Q: A cysteine, the residue transglutaminases typically use for catalysis, sits in the site on this target, a Paenibacillus transglutaminase or one domain of it.

The target sequence is: MIEIAGVNTGQLNTLGLSELERNVIAAKQKSPVVYRYNSLDDLKFELRMRSNIVNAAKALHDSGVDFAGFDDSRCNERYWIRTDRGGFQLRRGVSPSAAINDIFHNGGQYAFECATAIIIVLYKAIIDTLGESVFDRYFQDLLLWDWNYDRNLRLVSNSNLAEAFLGDILYFRNPDYNPRTPEWQGENVVKLGNDLYYGHGIGITSSQGMITALNGARKHGSKTSAYLSNEVIHPDFDDLQRLQYGRDNRIVAAVPKHRGCGVAARIGAKTYRDPSREA

The starting minibinder, 67 residues long, is: MTEFEELLAEGERLYREYSGRITDEDRAQFDNAIAYYKEEYEENGEDAKMVLRFSRSLIYFFYRFIR

This is the structural model for those sequences.
Amino acid sequence: MIEIAGVNTGQLNTLGLSELERNVIAAKQKSPVVYRYNSLDDLKFELRMRSNIVNAAKALHDSGVDFAGFDDSRCNERYWIRTDRGGFQLRRGVSPSAAINDIFHNGGQYAFECATAIIIVLYKAIIDTLGESVFDRYFQDLLLWDWNYDRNLRLVSNSNLAEAFLGDILYFRNPDYNPRTPEWQGENVVKLGNDLYYGHGIGITSSQGMITALNGARKHGSKTSAYLSNEVIHPDFDDLQRLQYGRDNRIVAAVPKHRGCGVAARIGAKTYRDPSREA
Amino acid sequence: MTEFEELLAEGERLYREYSGRITDEDRAQFDNAIAYYKEEYEENGEDAKMVLRFSRSLIYFFYRFIR
């Protein structure tokens, strides 16, 4: 159910919404969970973000980007510096939004793994929702590497797959994956439809298509199937919306950083910064 | 300590740090990866590609709990 303070929710379908936005509303209205919004504008912001996440996932799929692990990653070095660990550090003096948009316009120059693809999708959706000026103000000094993301992007998680909506980030687990190819432990996906997902490296396919691809990357002789987990992730839409009205950077700096950067940096530092030692 | 041994110690430290969020299936997945790389290390010694693969296995495993 949807509840909006001071608003009659029986008339939401009359707001000139897209088919995707109407589908999200219809799914939330049918849910036994009550989704509460402080205003109609707060709901509209989430709907716009979800639409832009879905569109960014489709655009990234179609951009010509390649799949690669960290040791074989590629970027357009006009915008990014490829780090020793296979990440992409934004060059000084380069517009963050221009660098993200280049991935969609010149996809053939890029190769990366699936978690990096999710972060690119989320950044593109933020650009398309808030605009380049707001994005460039708050998303400076970008590093694209696995689940590393800027502190102004906050993620919310839950374990209720029944309450997943279009634009949500889901996870397929591959419990018996071959340890020689650790990138196939699972697949991060964007929910695009009722049984339709985008996962970088596999493509746009059904849950069965994702499971079949992951099962191909198991230990020899495995009978343990990959499966869609209950994990559901999406941006903190209210937090992102506040960027439109300005944010005091001192206040943001006092908020704890997202956890992903710390873990990745430590592990990466211990595993070698120089892929050339592989030879 | 070798680079493999340092990485193993860090992986075990992170495992303890996130133990409250690790399911039985996650535990089995972690243990399988650790057993594989320990065996590779014991049989073949330290190899830069193996250490890199092991580090990626740990990264992909732990990022699920902190996103």
């Amino acid at each position: 159910m949807i509840e909006i303070a001071g608003v009659n929710t029986g008339q939401l379908n009359t707001l000139g919404l897209s088919e995707l936005e109407r589908n999200v509303i219809a799914a939330k209205q049918k849910s036994p969970v009550v989704y509460r919004y402080n205003s109609l504008d707060d709901l509209k912001f989430e709907l716009r973000m979800r639409s832009n996440i879905v569109n960014a996932a489709k655009a990234l799929h179609d951009s010509g980007v390649d799949f690669a692990g960290f040791d074989d990653s590629r970027c357009n070095e006009r915008y990014w510096i490829r780090t020793d660990r296979g990440g992409f550090q934004l060059r000084r003096g380069v517009s963050p939004s221009a660098a993200i948009n280049d991935i969609f316009h010149n996809g053939g120059q890029y190769a990366f793994e699936c978690a990096t693809a999710i972060i690119i999708v989320l950044y593109k959706a933020i650009i398309d929702t808030l605009g380049e000026s707001v994005f460039d103000r708050y998303f400076q000094d970008l590093l694209l590497w696995d689940w590393n993301y800027d502190r102004n992007l906050r993620l919310v998680s839950n374990s209720n797959l029944a309450e997943a909506f279009l634009g949500d980030i889901l996870y397929f687990r591959n419990p018996d994956y071959n340890p020689r190819t650790p990138e196939w432990q699972g697949e991060n996906v964007v929910k695009l439809g009722n049984d339709l997902y985008y996962g970088h490296g596999i493509g746009i396919t059904s849950s069965q298509g994702m499971i079949t691809a992951l099962n191909g990357a198991r230990k020899h002789g495995s009978k343990t199937s990959a499966y869609l987990s209950n994990e559901v992730i999406h941006p903190d839409f209210d937090d992102l919306q506040r960027l439109q009205y300005g944010r005091d950077n001192r206040i943001v700096a006092a908020v704890p950083k997202h956890r992903g950067c710390g873990v990745a940096a430590r592990i990466g530092a211990k595993t070698y910064r120089d892929p050339s030692r592989e030879a | 300590m070798t680079e493999f041994e340092e990485l193993l110690a860090e992986g075990e430290r992170l495992y303890r740090e996130y133990s409250g969020r690790i399911t039985d299936e996650d535990r089995a997945q972690f243990d399988n990866a650790i057993a594989y790389y320990k065996e590779e290390y014991e049989e073949n010694g330290e190899d830069a590609k193996m250490v890199l693969r092991f580090s990626r296995s740990l990264i992909y495993f732990f990022y699920r709990f902190i996103r």

How is each candidate judged?

A: It is compared with the reference, the best design so far. All structures and binding changes come from computation, with nothing measured in a lab.

Q: Does S57->A, in helix 3, make this a better binder?

A: Yes, a far better one by prediction. The start has no reliable placement on the target, whereas this candidate settles with a backbone hydrogen bond from A57 to target Q185. Alanine favors helices more than serine does, so it may steady this segment. The candidate becomes the reference.

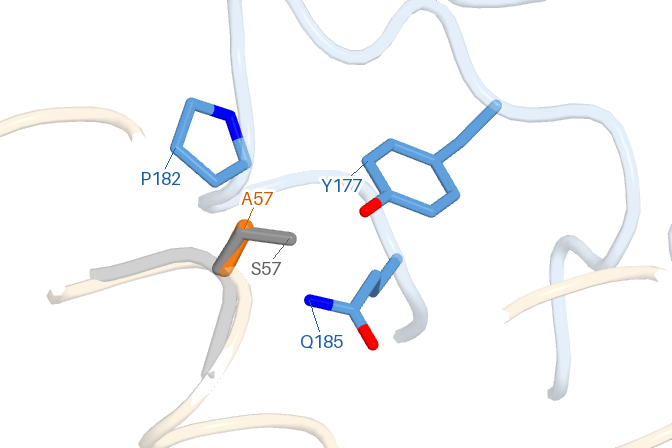
S57->A with target Y177, P182 and Q185, showing the old side chain in gray, the new in orange and target residues in blue. In every panel, a dashed line is a polar contact in that particular model; the text counts only contacts that most of the models share.

Q: Is S55->L, on the same helix, likely to gain or lose affinity?

A: It is predicted to gain. Serine only grazes target I267 and T271, while leucine rests against target W145, plausibly a better match of nonpolar surfaces. Other contacts rearrange, including a new hydrogen bond from binder Y18 to target R266. L55 is carried forward.

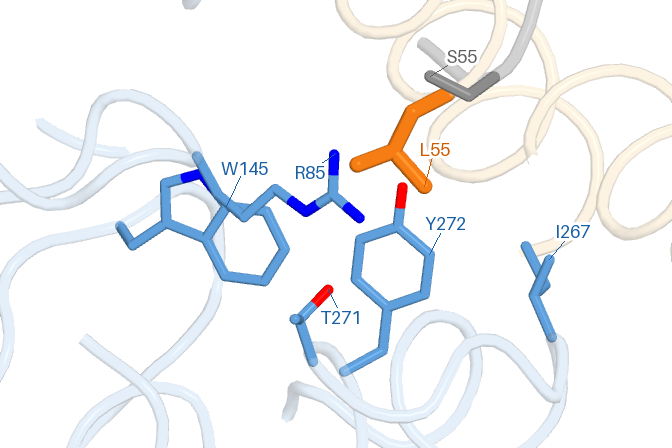
S55->L with target R85, W145, I267 and T271.

Q: Suppose I66->L were present. Would the binder be poorer?

A: No, it is modelled as about as good as before. Both isomers lie against target G262 and V263 from the end of helix 3, so either shape seems to serve, although binder Y18 loses its hydrogen bond. I66 stays.

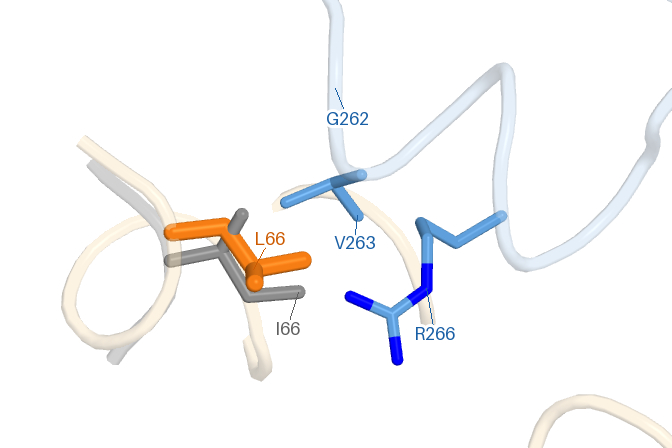
I66->L with target G262, V263 and R266.

Q: Is the candidate with L55->Y and Y60->W a stronger binder?

A: No, it is expected to bind about as well. Y55 keeps target W145, adds R85 and I267, and hydrogen-bonds to the A264 backbone. W60 still touches the target cysteine, C114, but trades tyrosine's hydrogen bonds with target E113 and the A115 backbone for one with D146. The larger side chains bring no net benefit together, and neither is kept.

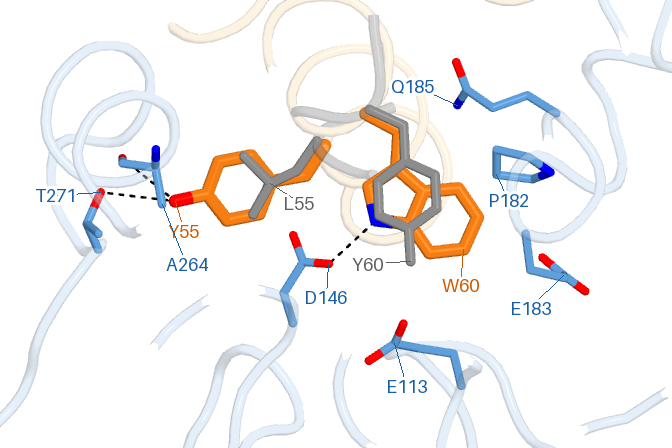
L55->Y and Y60->W with target E113, D146, Q185 and A264.

Q: Is R56->Q with I59->S, both in helix 3, an upgrade over the reference?

A: Yes, a predicted upgrade. Q56 gives up arginine's salt bridge with target E113 and hydrogen-bonds to the target F70 backbone. Where isoleucine touches target W145 and V263, S59 touches F70 and W145 and hydrogen-bonds to D146. A small hydroxyl may suit that acidic neighbor, but this pair alone cannot assign credit. Binder E10 also gains a salt bridge with target R266. Both replacements enter the reference.

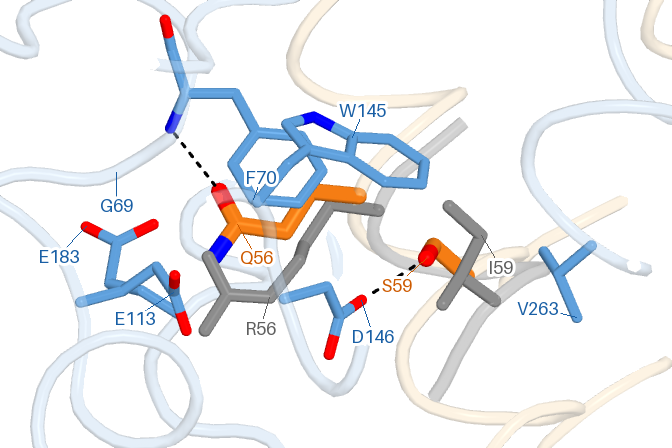
R56->Q and I59->S with target F70, E113, W145 and D146.

Q: Compare F62->A with the reference. Which binds more tightly?

A: The reference does, by prediction. F62, in helix 3, only brushes target V263, and alanine contacts target I267, so the local contacts do not explain the loss. Binder E10 and E17 both lose their salt bridges with target R266, suggesting that the ring helps position the binder's helices.

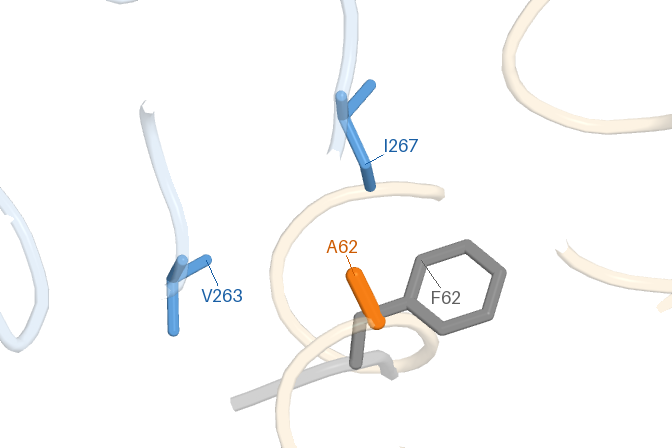
F62->A with target V263 and I267.

Q: Does L14->R, in helix 1, improve the binder?

A: No, computed binding is no different. Leucine lies against target R266, whereas arginine puts a like charge beside it, and binder E10 loses its salt bridge there. A new hydrogen bond from binder Q29 to the target P175 backbone may compensate. L14 remains.

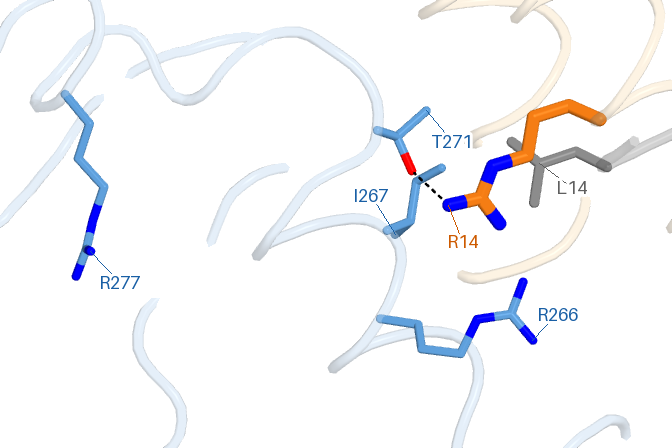
L14->R with target R266, I267, T271 and R277.

Q: Would R67->F, at the binder's tail, gain or lose affinity?

A: Likely neither, as predicted affinity holds. Both side chains meet target W147 and I233. Phenylalanine exchanges the salt bridge with target E231 and contact with Y171 for contacts with Y149 and L155, apparently an even trade of charge pairing for nonpolar surface. R67 stays.

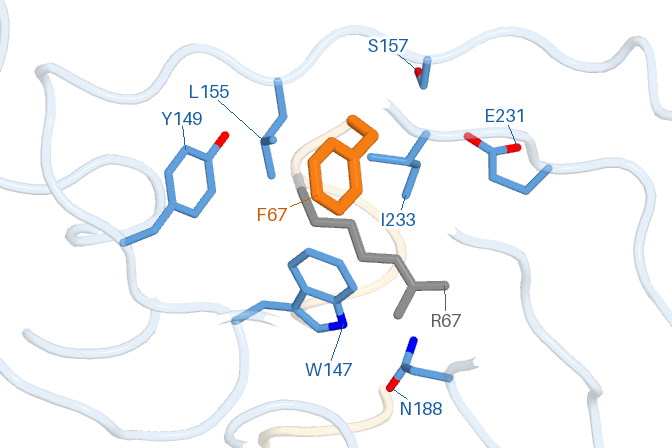
R67->F with target W147, Y149, L155, E231 and I233.

Q: Suppose helix 2 carried D26->Q. Would binding suffer?

A: No, it is expected to stay about level. The salt bridge with target R173 fades to a glancing contact, and binder E25 loses its bridge too. Binder R64 meanwhile gains a hydrogen bond to target N188 and a salt bridge with E231, perhaps offsetting this. The reference keeps D26.

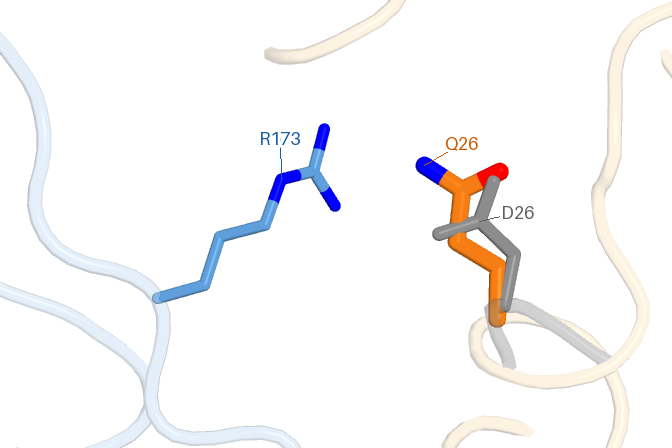
D26->Q with target R173.

Q: Is the Y63->N candidate a stronger binder?

A: No, it binds about as well in the model. Tyrosine reaches from helix 3 across target W145, D146, W147 and V263. Asparagine leaves the tryptophans but hydrogen-bonds to target D146 and the V263 backbone, so polar bonds may stand in for the ring. It is not adopted.

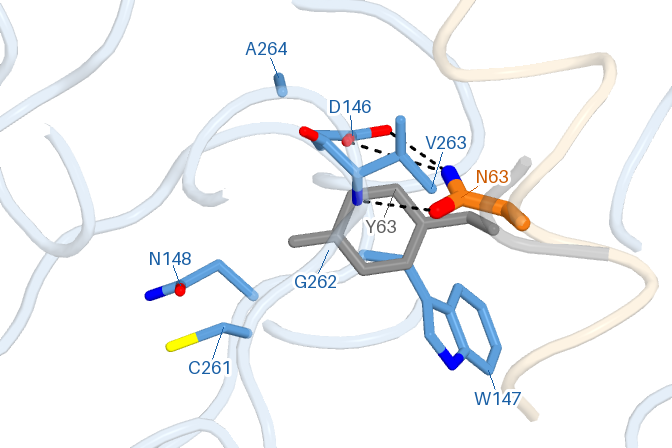
Y63->N with target D146, W147 and V263.

Q: Is S19->Q together with Q56->R an upgrade?

A: No, the prediction is a sideways move, and neither is kept. Position 19, in helix 1, has no consistent target contact either way. R56 loses the hydrogen bond to the target F70 backbone but forms salt bridges with E113 and D146. Since arginine returns without evident cost, S59 may account for the earlier paired gain, though the change at 19 clouds that inference.

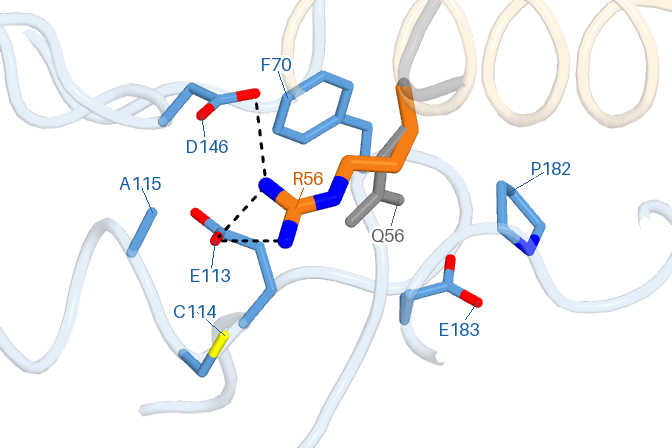
Q56->R with target F70, E113, D146 and P182.

Q: Which binds more tightly, the reference or a candidate with K49->Y and S59->N?

A: The reference is predicted to. Y49, in helix 3, still touches target D71 but lacks lysine's salt bridge with D72. N59 keeps the hydrogen bond to target D146 while losing contact with W145. The missing charge, the bulkier residue at 59, or both could be responsible, and neither replacement goes forward.

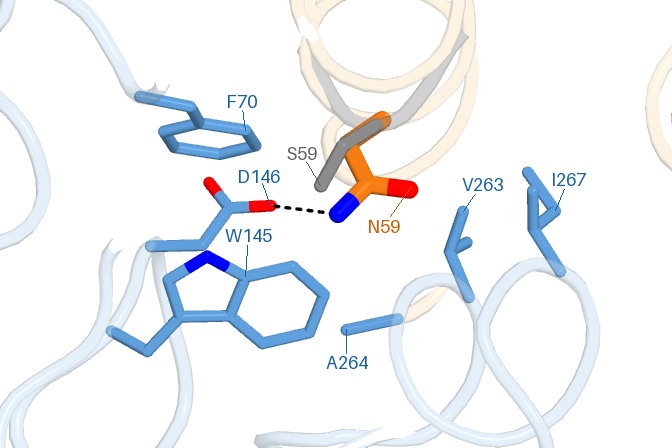
S59->N with target F70, W145 and D146.

Q: Do E10->D and Y60->D make a better binder?

A: No, a far worse one by prediction, with no dependable bound arrangement. In the reference, E10 pairs with target R266, and Y60 nestles among target E113, C114, A115, D146, E183 and Q185. Aspartate at 60 would remove the ring and put negative charge among three acids. That is a plausible cause, but the shorter side chain at 10 may contribute. The reference stands.

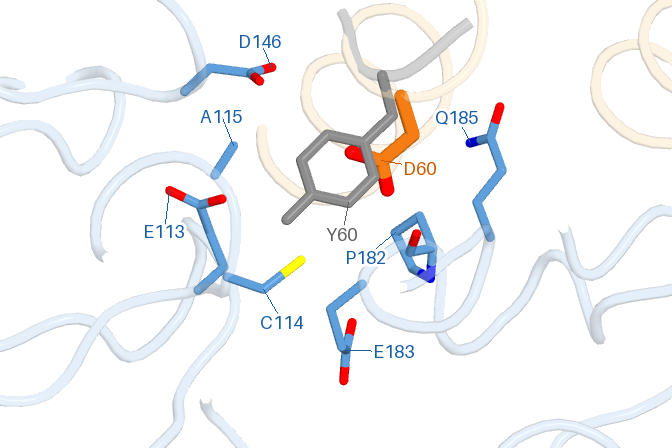
Y60->D laid onto the reference's pose, with target E113, C114, D146 and E183.

Q: Is L52->F, in helix 3, likely to raise or lower affinity?

A: Probably neither, according to the model. Phenylalanine retains leucine's contacts with target F70, D71 and R85 and adds D84, while a few contacts elsewhere lapse. There seems to be room for the ring but no reward, so L52 stays.

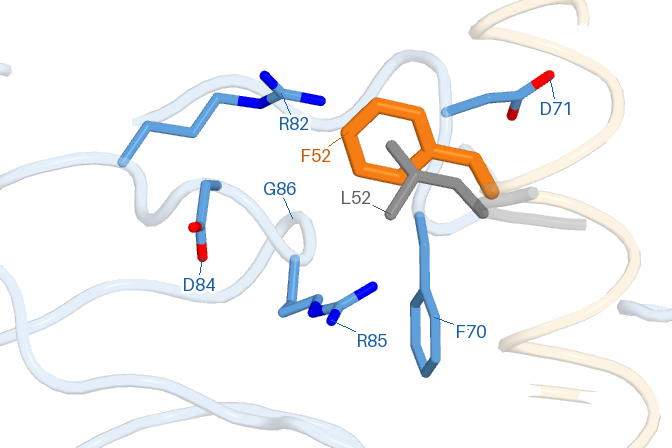
L52->F with target F70, D71, D84 and R85.

Q: Suppose Y36->F were present in helix 2. Would the binder be poorer?

A: No, it is computed to be about as good. Both rings rest on target P179 and R180, which suggests that the hydroxyl is dispensable. The reference is unchanged.

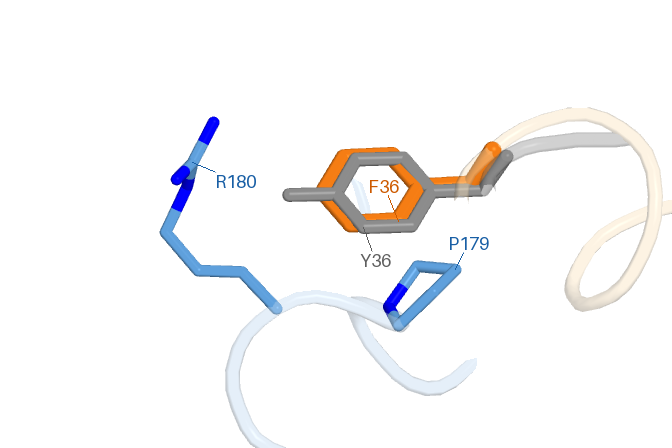
Y36->F with target P179 and R180.

Q: Is the F62->M candidate a stronger binder?

A: No, it is predicted to be weaker. Methionine makes fuller contact with target V263, yet the binder shifts, and its E10 and E17 lose their salt bridges with target R266, as they do with alanine. The rigid ring may give support that neither a small nor a flexible side chain supplies. F62 stays.

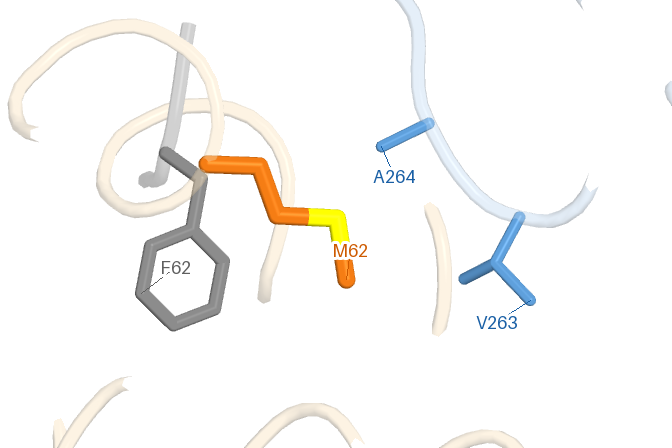
F62->M with target V263 and A264.

Q: Is Y63->F an upgrade over the reference?

A: No, it is modelled as a sideways move. Phenylalanine preserves the contacts with target W145, D146, W147 and V263 and adds A264, so this hydroxyl also appears to matter little. Y63 is retained.

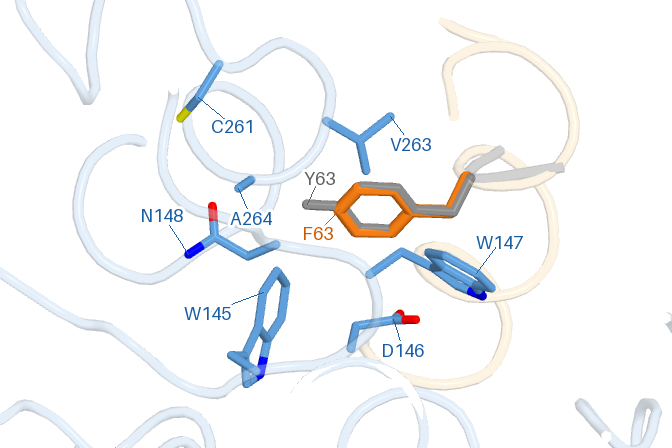
Y63->F with target W145, D146, W147, V263 and A264.

Q: Which design ranks highest overall?

A: The one carrying S57->A, S55->L, R56->Q and I59->S. It is predicted to bind far better than the start, with a confidently modelled interface.

Its sequence is: MTEFEELLAEGERLYREYSGRITDEDRAQFDNAIAYYKEEYEENGEDAKMVLRFLQALSYFFYRFIR

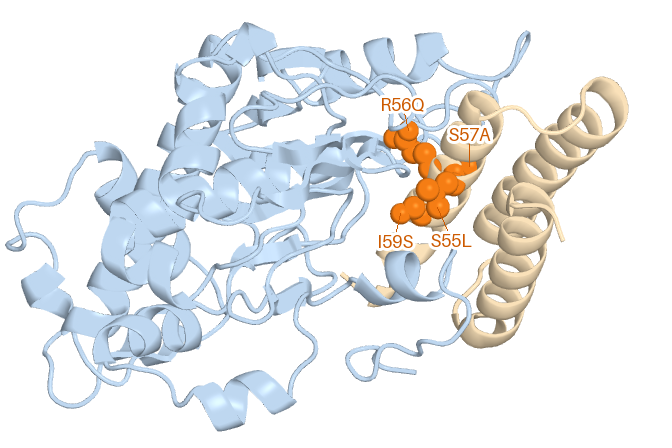
The whole final complex, with the target pale blue, the binder pale orange and side chains that differ from the start as orange spheres.

Q: What does this target want from a binder?

A: The predictions favor an interface carried by helix 3. It has alanine at 57 beside target Q185, a sizeable nonpolar or aromatic side chain at 55 against target W145, and an aromatic ring at 60 next to target C114. Position 59 seems suited to a small hydrogen-bond donor facing target D146, while 56 accepts glutamine or arginine. Phenylalanine is favored at 62 despite its slight contact with the target.

Around that core, binder E10 and E17 pair with target R266, binder E25 and D26 with target R173, and binder K49 and R53 with target D72 and D71, though some of these bridges can lapse without predicted cost. Binder positions 14, 26, 36, 52, 63, 66 and 67 tolerate the replacements examined without gaining from them.

The predictions argue against alanine or methionine at 62, against K49->Y combined with S59->N, and most strongly against E10->D combined with Y60->D, which would point an acid into an already acidic part of the target.